# Reshaping a nanobody against a thioesterase-like protein

A phenylalanine on one of the target's helices offered a broad aromatic surface, and all three CDR loops of the starting nanobody touched it. The target was a fluoroacetyl-CoA-specific thioesterase-like domain-containing protein from Thermotogota.

Target sequence: MTNLELLRGQSKTVERVVDESCLWNEDQEMAMFSYASTSGLSALVFHVAYEMIQPFLDENEVSVVIAADVRHISPVHVSERLAVGVKVIDIQDNRIKMRGVIMKGESKVLEMEFVRAVVSRNYLRRISIEKTT

Starting nanobody: QVQLQESGGGLVQAGGSLRLSCAASGYTSSIQVTGWYRQAPGKEREFVAAIYRDGDTNYADSVKGRFTISRDNAKNTVYLQMNSLKPEDTAVYYCAAIVRSPDNRAYWGQGTQVTVSS

Co-folded model of the target and the binder:
Amino acid sequence: MTNLELLRGQSKTVERVVDESCLWNEDQEMAMFSYASTSGLSALVFHVAYEMIQPFLDENEVSVVIAADVRHISPVHVSERLAVGVKVIDIQDNRIKMRGVIMKGESKVLEMEFVRAVVSRNYLRRISIEKTT
Amino acid sequence: QVQLQESGGGLVQAGGSLRLSCAASGYTSSIQVTGWYRQAPGKEREFVAAIYRDGDTNYADSVKGRFTISRDNAKNTVYLQMNSLKPEDTAVYYCAAIVRSPDNRAYWGQGTQVTVSS
């Protein structure tokens, strides 16, 4: 059994406060209302998933999001306290299929399905160095 | 190397409680995650609970609110407190330790039987 298979069936729920990095500011008039953007909320989900997964990987491995299907169901504001949940649905080779949800109390704010791939840190470093030389 | 020894299994009536222990020895400072998994006859091994090096915890949906994982660092021992036990909790419970390794090494105990009668 690989260490990755040990993630199968795991879930994690944490509380997060929506901070300024999540501000929806594409529309200058609407920025005054301090709504959180879909991309900012999605990052909360991705980061919780990263924290759950990384301890199961070796030092030369990292997980990255490669696909996401997001539904932003109801609005929330910067400074609100939310429950952020992730769950491992399936694992195939180096890919981890996941679900995410954001709740405000009993109301669903956002849901998603997304895929993380486990990749080599050394490979990513090599690509970066080759581009700068 | 890491070696794990489970204890605390047994027979208990539905609604009862048990506490499982997982004592670790060897290179315990390399452990990133300690977890409990269980396997009922004819079923695949499934996740139950995990405790991370930083103290964060995760639980399977089926055990949330009934089971609690904890750690005593002085004794290198991880505990699983199982309350409100149900017949479907009947399984062999395995402790696993995930260590930092190029080979993605997980170390397993030999397992302890938990049987819940109705």

All structures and binding outcomes here came from computation, not measurement. Residues are numbered sequentially along each chain, not by an antibody scheme.

That phenylalanine, F56, met the binder's V33, Y52 and I98. The site also included the target's N3 and L6 on another helix, a strand bearing Q10, S11 and K12, and an acidic loop at D58 and E59. Each round made swaps in the best design so far, called the parent.

## Round 1: Y52M

Honestly, the Y52M mutant looked like a step backward in predicted binding. The tyrosine had rested against target M52, P55 and F56 and hydrogen-bonded to the M52 backbone. The variant could not be placed reliably, but methionine's lack of a ring and hydroxyl was a plausible cause.

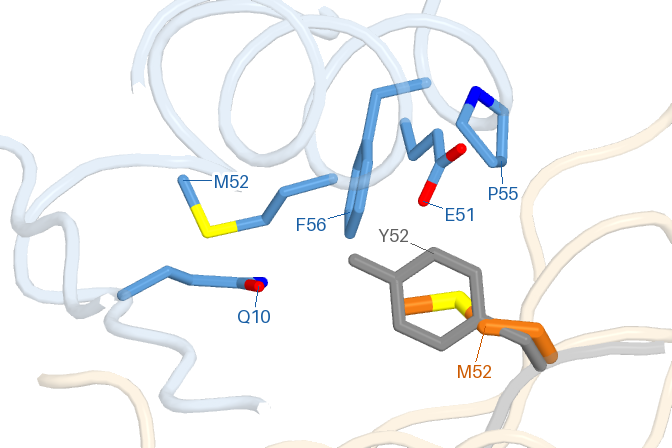
The Y52M swap, with the old side chain gray, the new one orange, and target residues including M52, P55 and F56 blue. Each close-up shows one of several predicted models, with close polar atoms joined by dashes; some don't hold up in repeat predictions, and the text doesn't count them.

## Round 2: N58I

Introduced into the parent, N58I produced a large loss in predicted binding. Asparagine had hydrogen-bonded to target Q10 and leaned on K12. No trustworthy structure emerged, though isoleucine's inability to make that bond may have mattered.

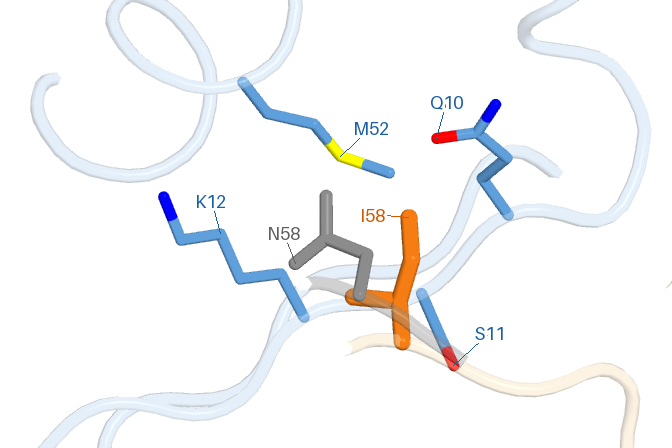
N58I beside target Q10, S11 and K12.

## Round 3: I98R

With I98R in the binder, the computed result was a steep loss of binding. Isoleucine had nestled against target L6 and F56. Arginine's placement was uncertain, but its charge probably suited this greasy patch poorly.

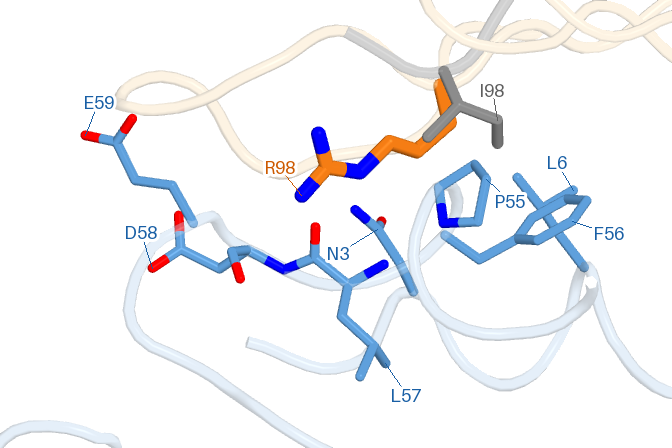
I98R near target L6, F56 and D58.

## Round 4: R100N

For the R100N variant, expected binding was on par with that of the parent, which was retained. A salt bridge to target E59 dwindled to a glancing contact, suggesting that this charge pair added little.

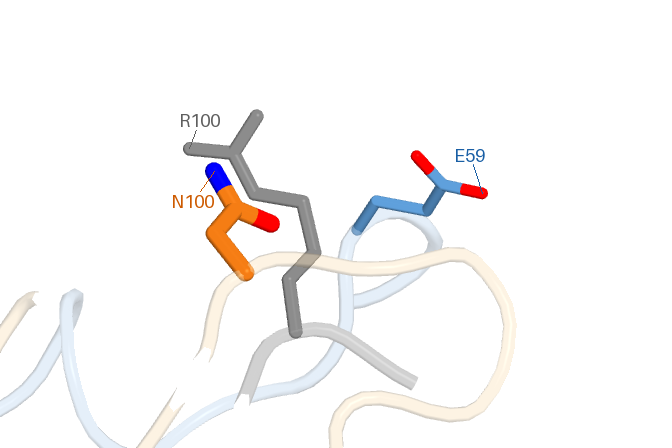
R100N beside target E59.

## Round 5: N104A

The N104A mutant looked like an improvement in the prediction and became the parent. Asparagine had lain against target N3 and D58. Alanine kept the backbone hydrogen bond to N3, added one to D58, and touched target F56 and L57.

Elsewhere, binder Y52 gained a hydrogen bond to target Q10, while binder R100 reached target P55 and the L57 backbone. The smaller side chain may have let CDR3 settle closer.

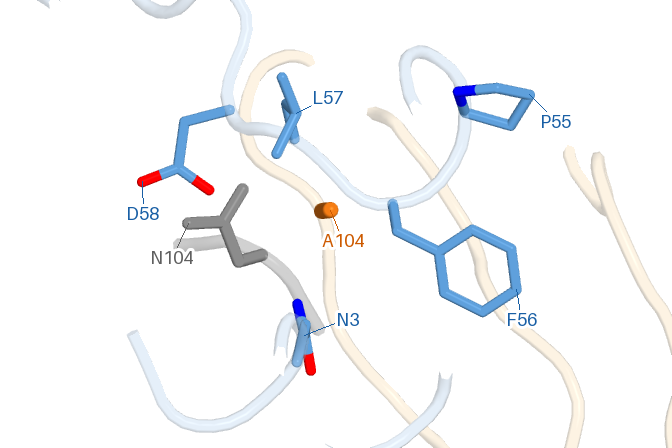
N104A near target N3, F56, L57 and D58, with the old binder superimposed on the new pose.

## Round 6: D103K+A106Q

Added to the parent, D103K+A106Q produced a gain in modelled binding, and both swaps were carried forward. Aspartate had put a negative charge beside target D58, whereas lysine formed a salt bridge with it. Alanine had only grazed target N3 and L6, whereas glutamine lay against L6 and hydrogen-bonded to N3 and the backbone of M1 and T2. Either change could have helped, but neither was tested alone.

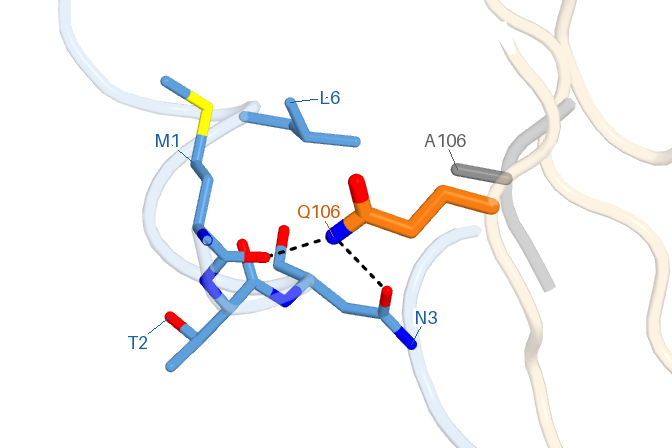
A106Q beside target M1, T2, N3 and L6.

## Round 7: A104F

When the binder took on A104F, the predicted result was a large loss of binding. Phenylalanine touched target N3, L6 and F56, but alanine's backbone bond to N3 and contact with L57 disappeared. Binder I98 also lost target L6, suggesting that the ring crowded a well-fitted patch.

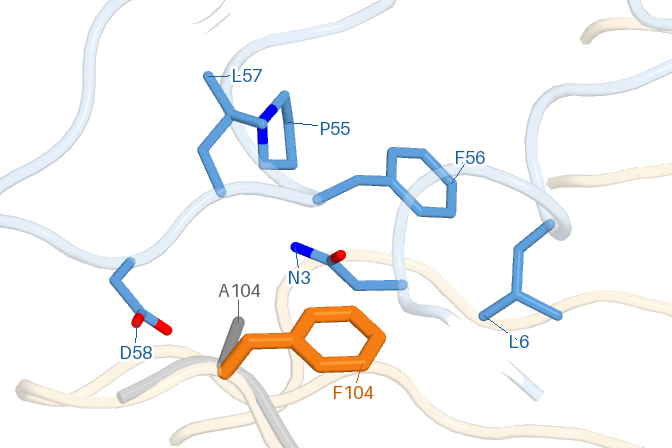
A104F among target N3, L6, F56 and D58.

## Round 8: Y52H

For the Y52H variant, binding was expected to be far weaker than the parent's. Histidine kept only the contact with target P55, giving up Q10, M52 and F56, and bonds shifted across the interface. Its shorter ring apparently could not span the same partners.

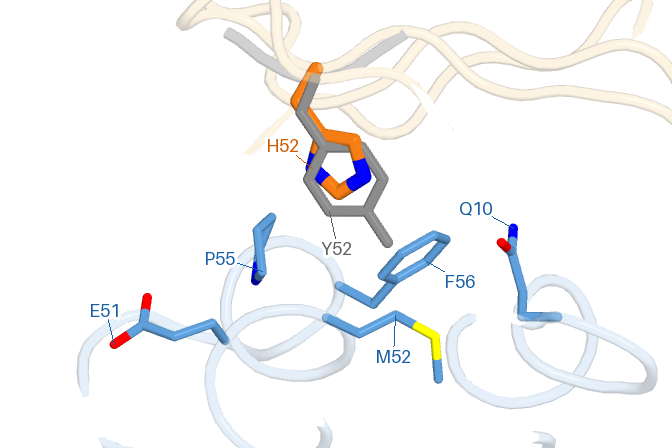
Y52H near target Q10, M52, P55 and F56.

## Round 9: Y59F

The Y59F mutant looked like a step backward in computed binding. The parent's tyrosine only brushed target S11, while phenylalanine bonded to it through the backbone. Binder Q106 lost its bond to target M1, but the local contacts did not explain the decline.

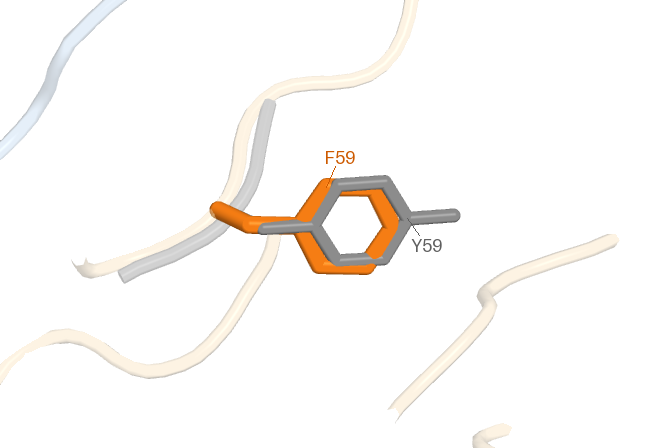
Y59F, with no target residue near enough to draw.

## Round 10: V33N

Placed in the parent, V33N produced a sharp drop in predicted binding. Valine had pressed against target F56. The variant gave no dependable structure, but a polar amide was probably a poor partner for that ring.

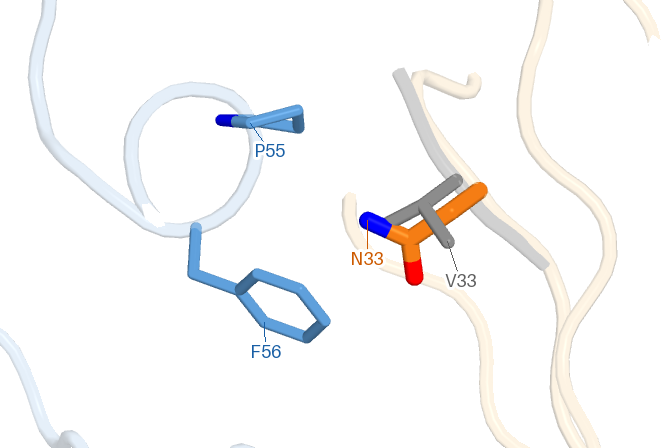
V33N beside target P55 and F56.

## Round 11: N58T

Once the binder took on N58T, the result was better predicted binding, and the swap was kept. Threonine preserved the hydrogen bond to target Q10 and the contact with K12, and also touched S11. Binder Y59 gained a backbone-to-backbone bond with target S11. Threonine branches like the isoleucine of round 2, so its hydroxyl or smaller size likely made the difference.

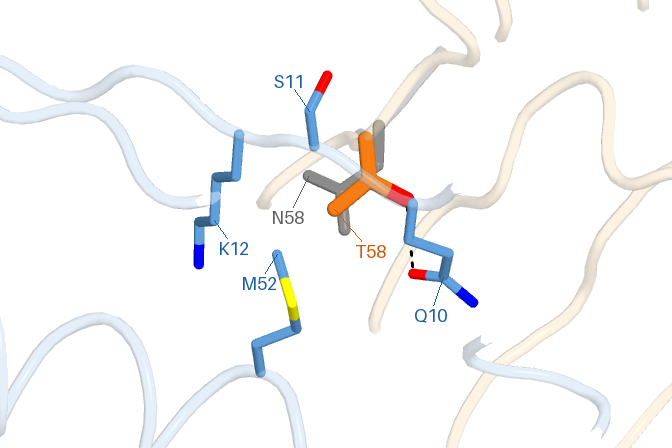
N58T beside target Q10, S11 and K12.

## Round 12: I98A+A104G

For I98A+A104G, expected binding was much weaker than the parent's. Binder I98 had covered target L6 and F56, and binder A104 had touched target L57. The variant's placement was unresolved. Lost hydrophobic contact or a floppier loop could have been responsible, and the pairing hid which.

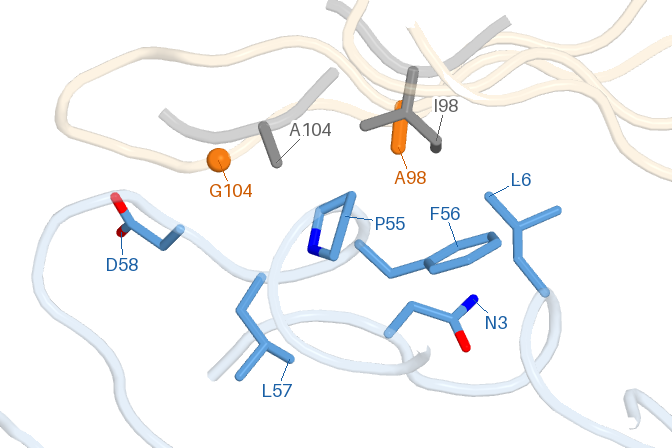
I98A+A104G near target L6, F56 and L57.

## Round 13: Y52W

Frankly, the Y52W mutant looked like a long step backward in the prediction. Tryptophan still lay against target M52 and F56 but lost P55 and the hydrogen bonds to Q10 and the M52 backbone. An aromatic ring alone seemed insufficient.

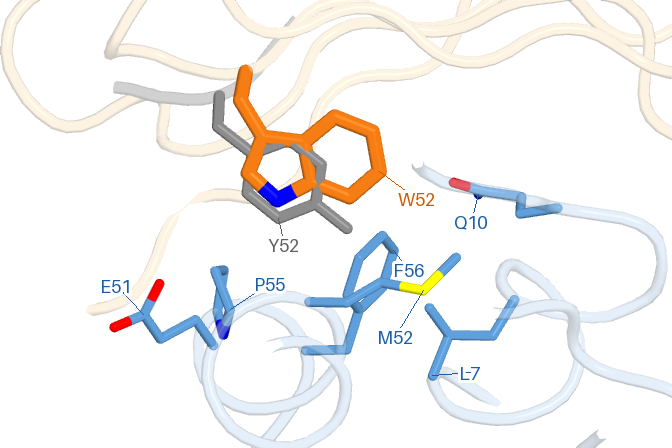
Y52W among target Q10, M52, P55 and F56.

## Round 14: Q32I+I98L

Introduced together, Q32I+I98L produced a heavy loss in modelled binding. Glutamine had touched target P55, and isoleucine L6 and F56. With no reliable structure and neither swap tested alone, the cause remained open, conservative though leucine seemed.

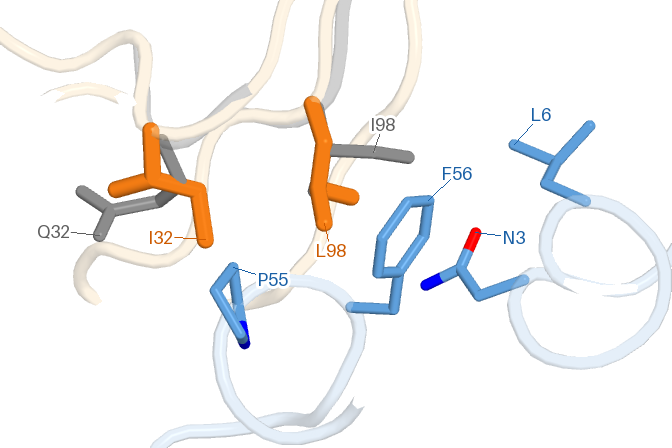
Q32I+I98L near target L6, P55 and F56, with the variant overlaid on the earlier design's pose.

## Round 15: K103H+R105Y

With K103H+R105Y in the binder, the computed result was essentially no change, so the parent stayed. Histidine replaced the salt bridge to target D58 with a hydrogen bond, perhaps an adequate substitute. Binder R105 had scarcely reached target N3, and tyrosine found no lasting partner.

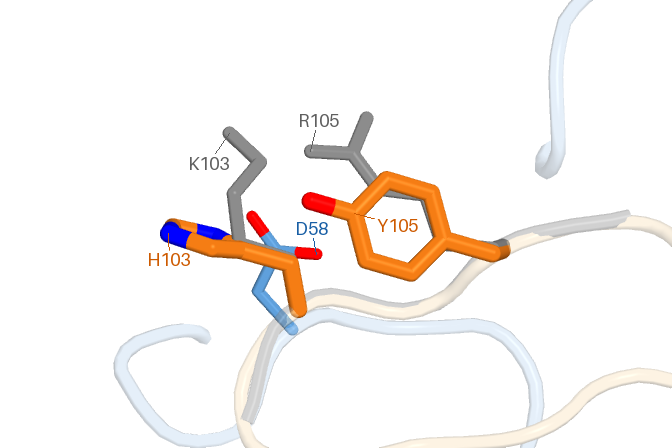
K103H+R105Y with target D58.

## Round 16: Y52I+R100M

For Y52I+R100M, binding was expected to fall far below the parent's. The swaps removed the tyrosine's ring and hydroxyl, along with an arginine that by then hydrogen-bonded to the backbone of target Q54 and L57. No convincing arrangement emerged. Earlier rounds cast suspicion on Y52I, but R100M could also have contributed.

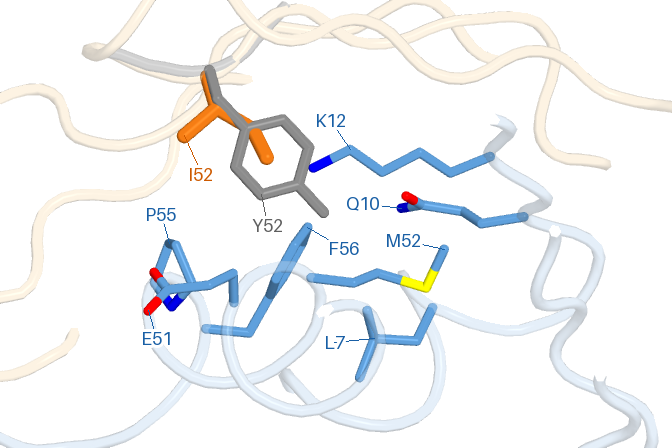
Y52I near target Q10, M52, P55 and F56, with the variant overlaid on the earlier design's pose.

## Round 17: Y59R

The Y59R mutant looked like an improvement in predicted binding and was kept. Arginine made the same backbone bonds to target S11 as tyrosine had, while binder K64 lost its bond to that serine. The contacts did not account for the gain.

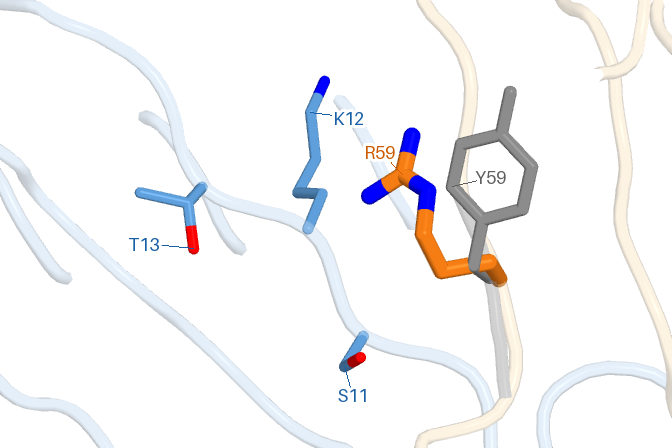
Y59R beside target S11, K12 and T13.

## What the target wanted from a binder

The best design carried N58T+Y59R+D103K+N104A+A106Q. It was predicted to bind far better than the starting nanobody, and its interface was modelled with confidence.

Final sequence: QVQLQESGGGLVQAGGSLRLSCAASGYTSSIQVTGWYRQAPGKEREFVAAIYRDGDTTRADSVKGRFTISRDNAKNTVYLQMNSLKPEDTAVYYCAAIVRSPKARQYWGQGTQVTVSS

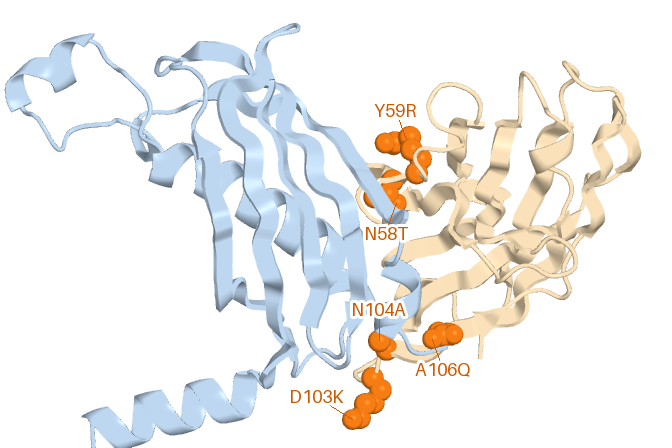
The final complex, with the target pale blue, the binder pale orange and the side chains changed from the start as orange spheres.

Around target L6 and F56, the predictions favored a close hydrophobic fit from binder V33 and I98, with tyrosine at binder position 52 supplying both a ring and hydrogen bonds. Every replacement of that tyrosine fared worse. Binder framework residues Y37 and W108 also met target L6, though they were never varied.

Along the target's strand, the predictions favored a small hydrogen-bonding threonine at binder position 58 and, for unclear reasons, arginine at 59. In CDR3 they favored a compact alanine at 104, plus the pairing of lysine at 103, facing target D58, with glutamine at 106, reaching the target's N-terminus.

The choices to avoid in the binder, by these predictions, were a polar amide at 33, a charged arginine at 98, a nonpolar isoleucine at 58, phenylalanine at 59 and a bulky ring at 104.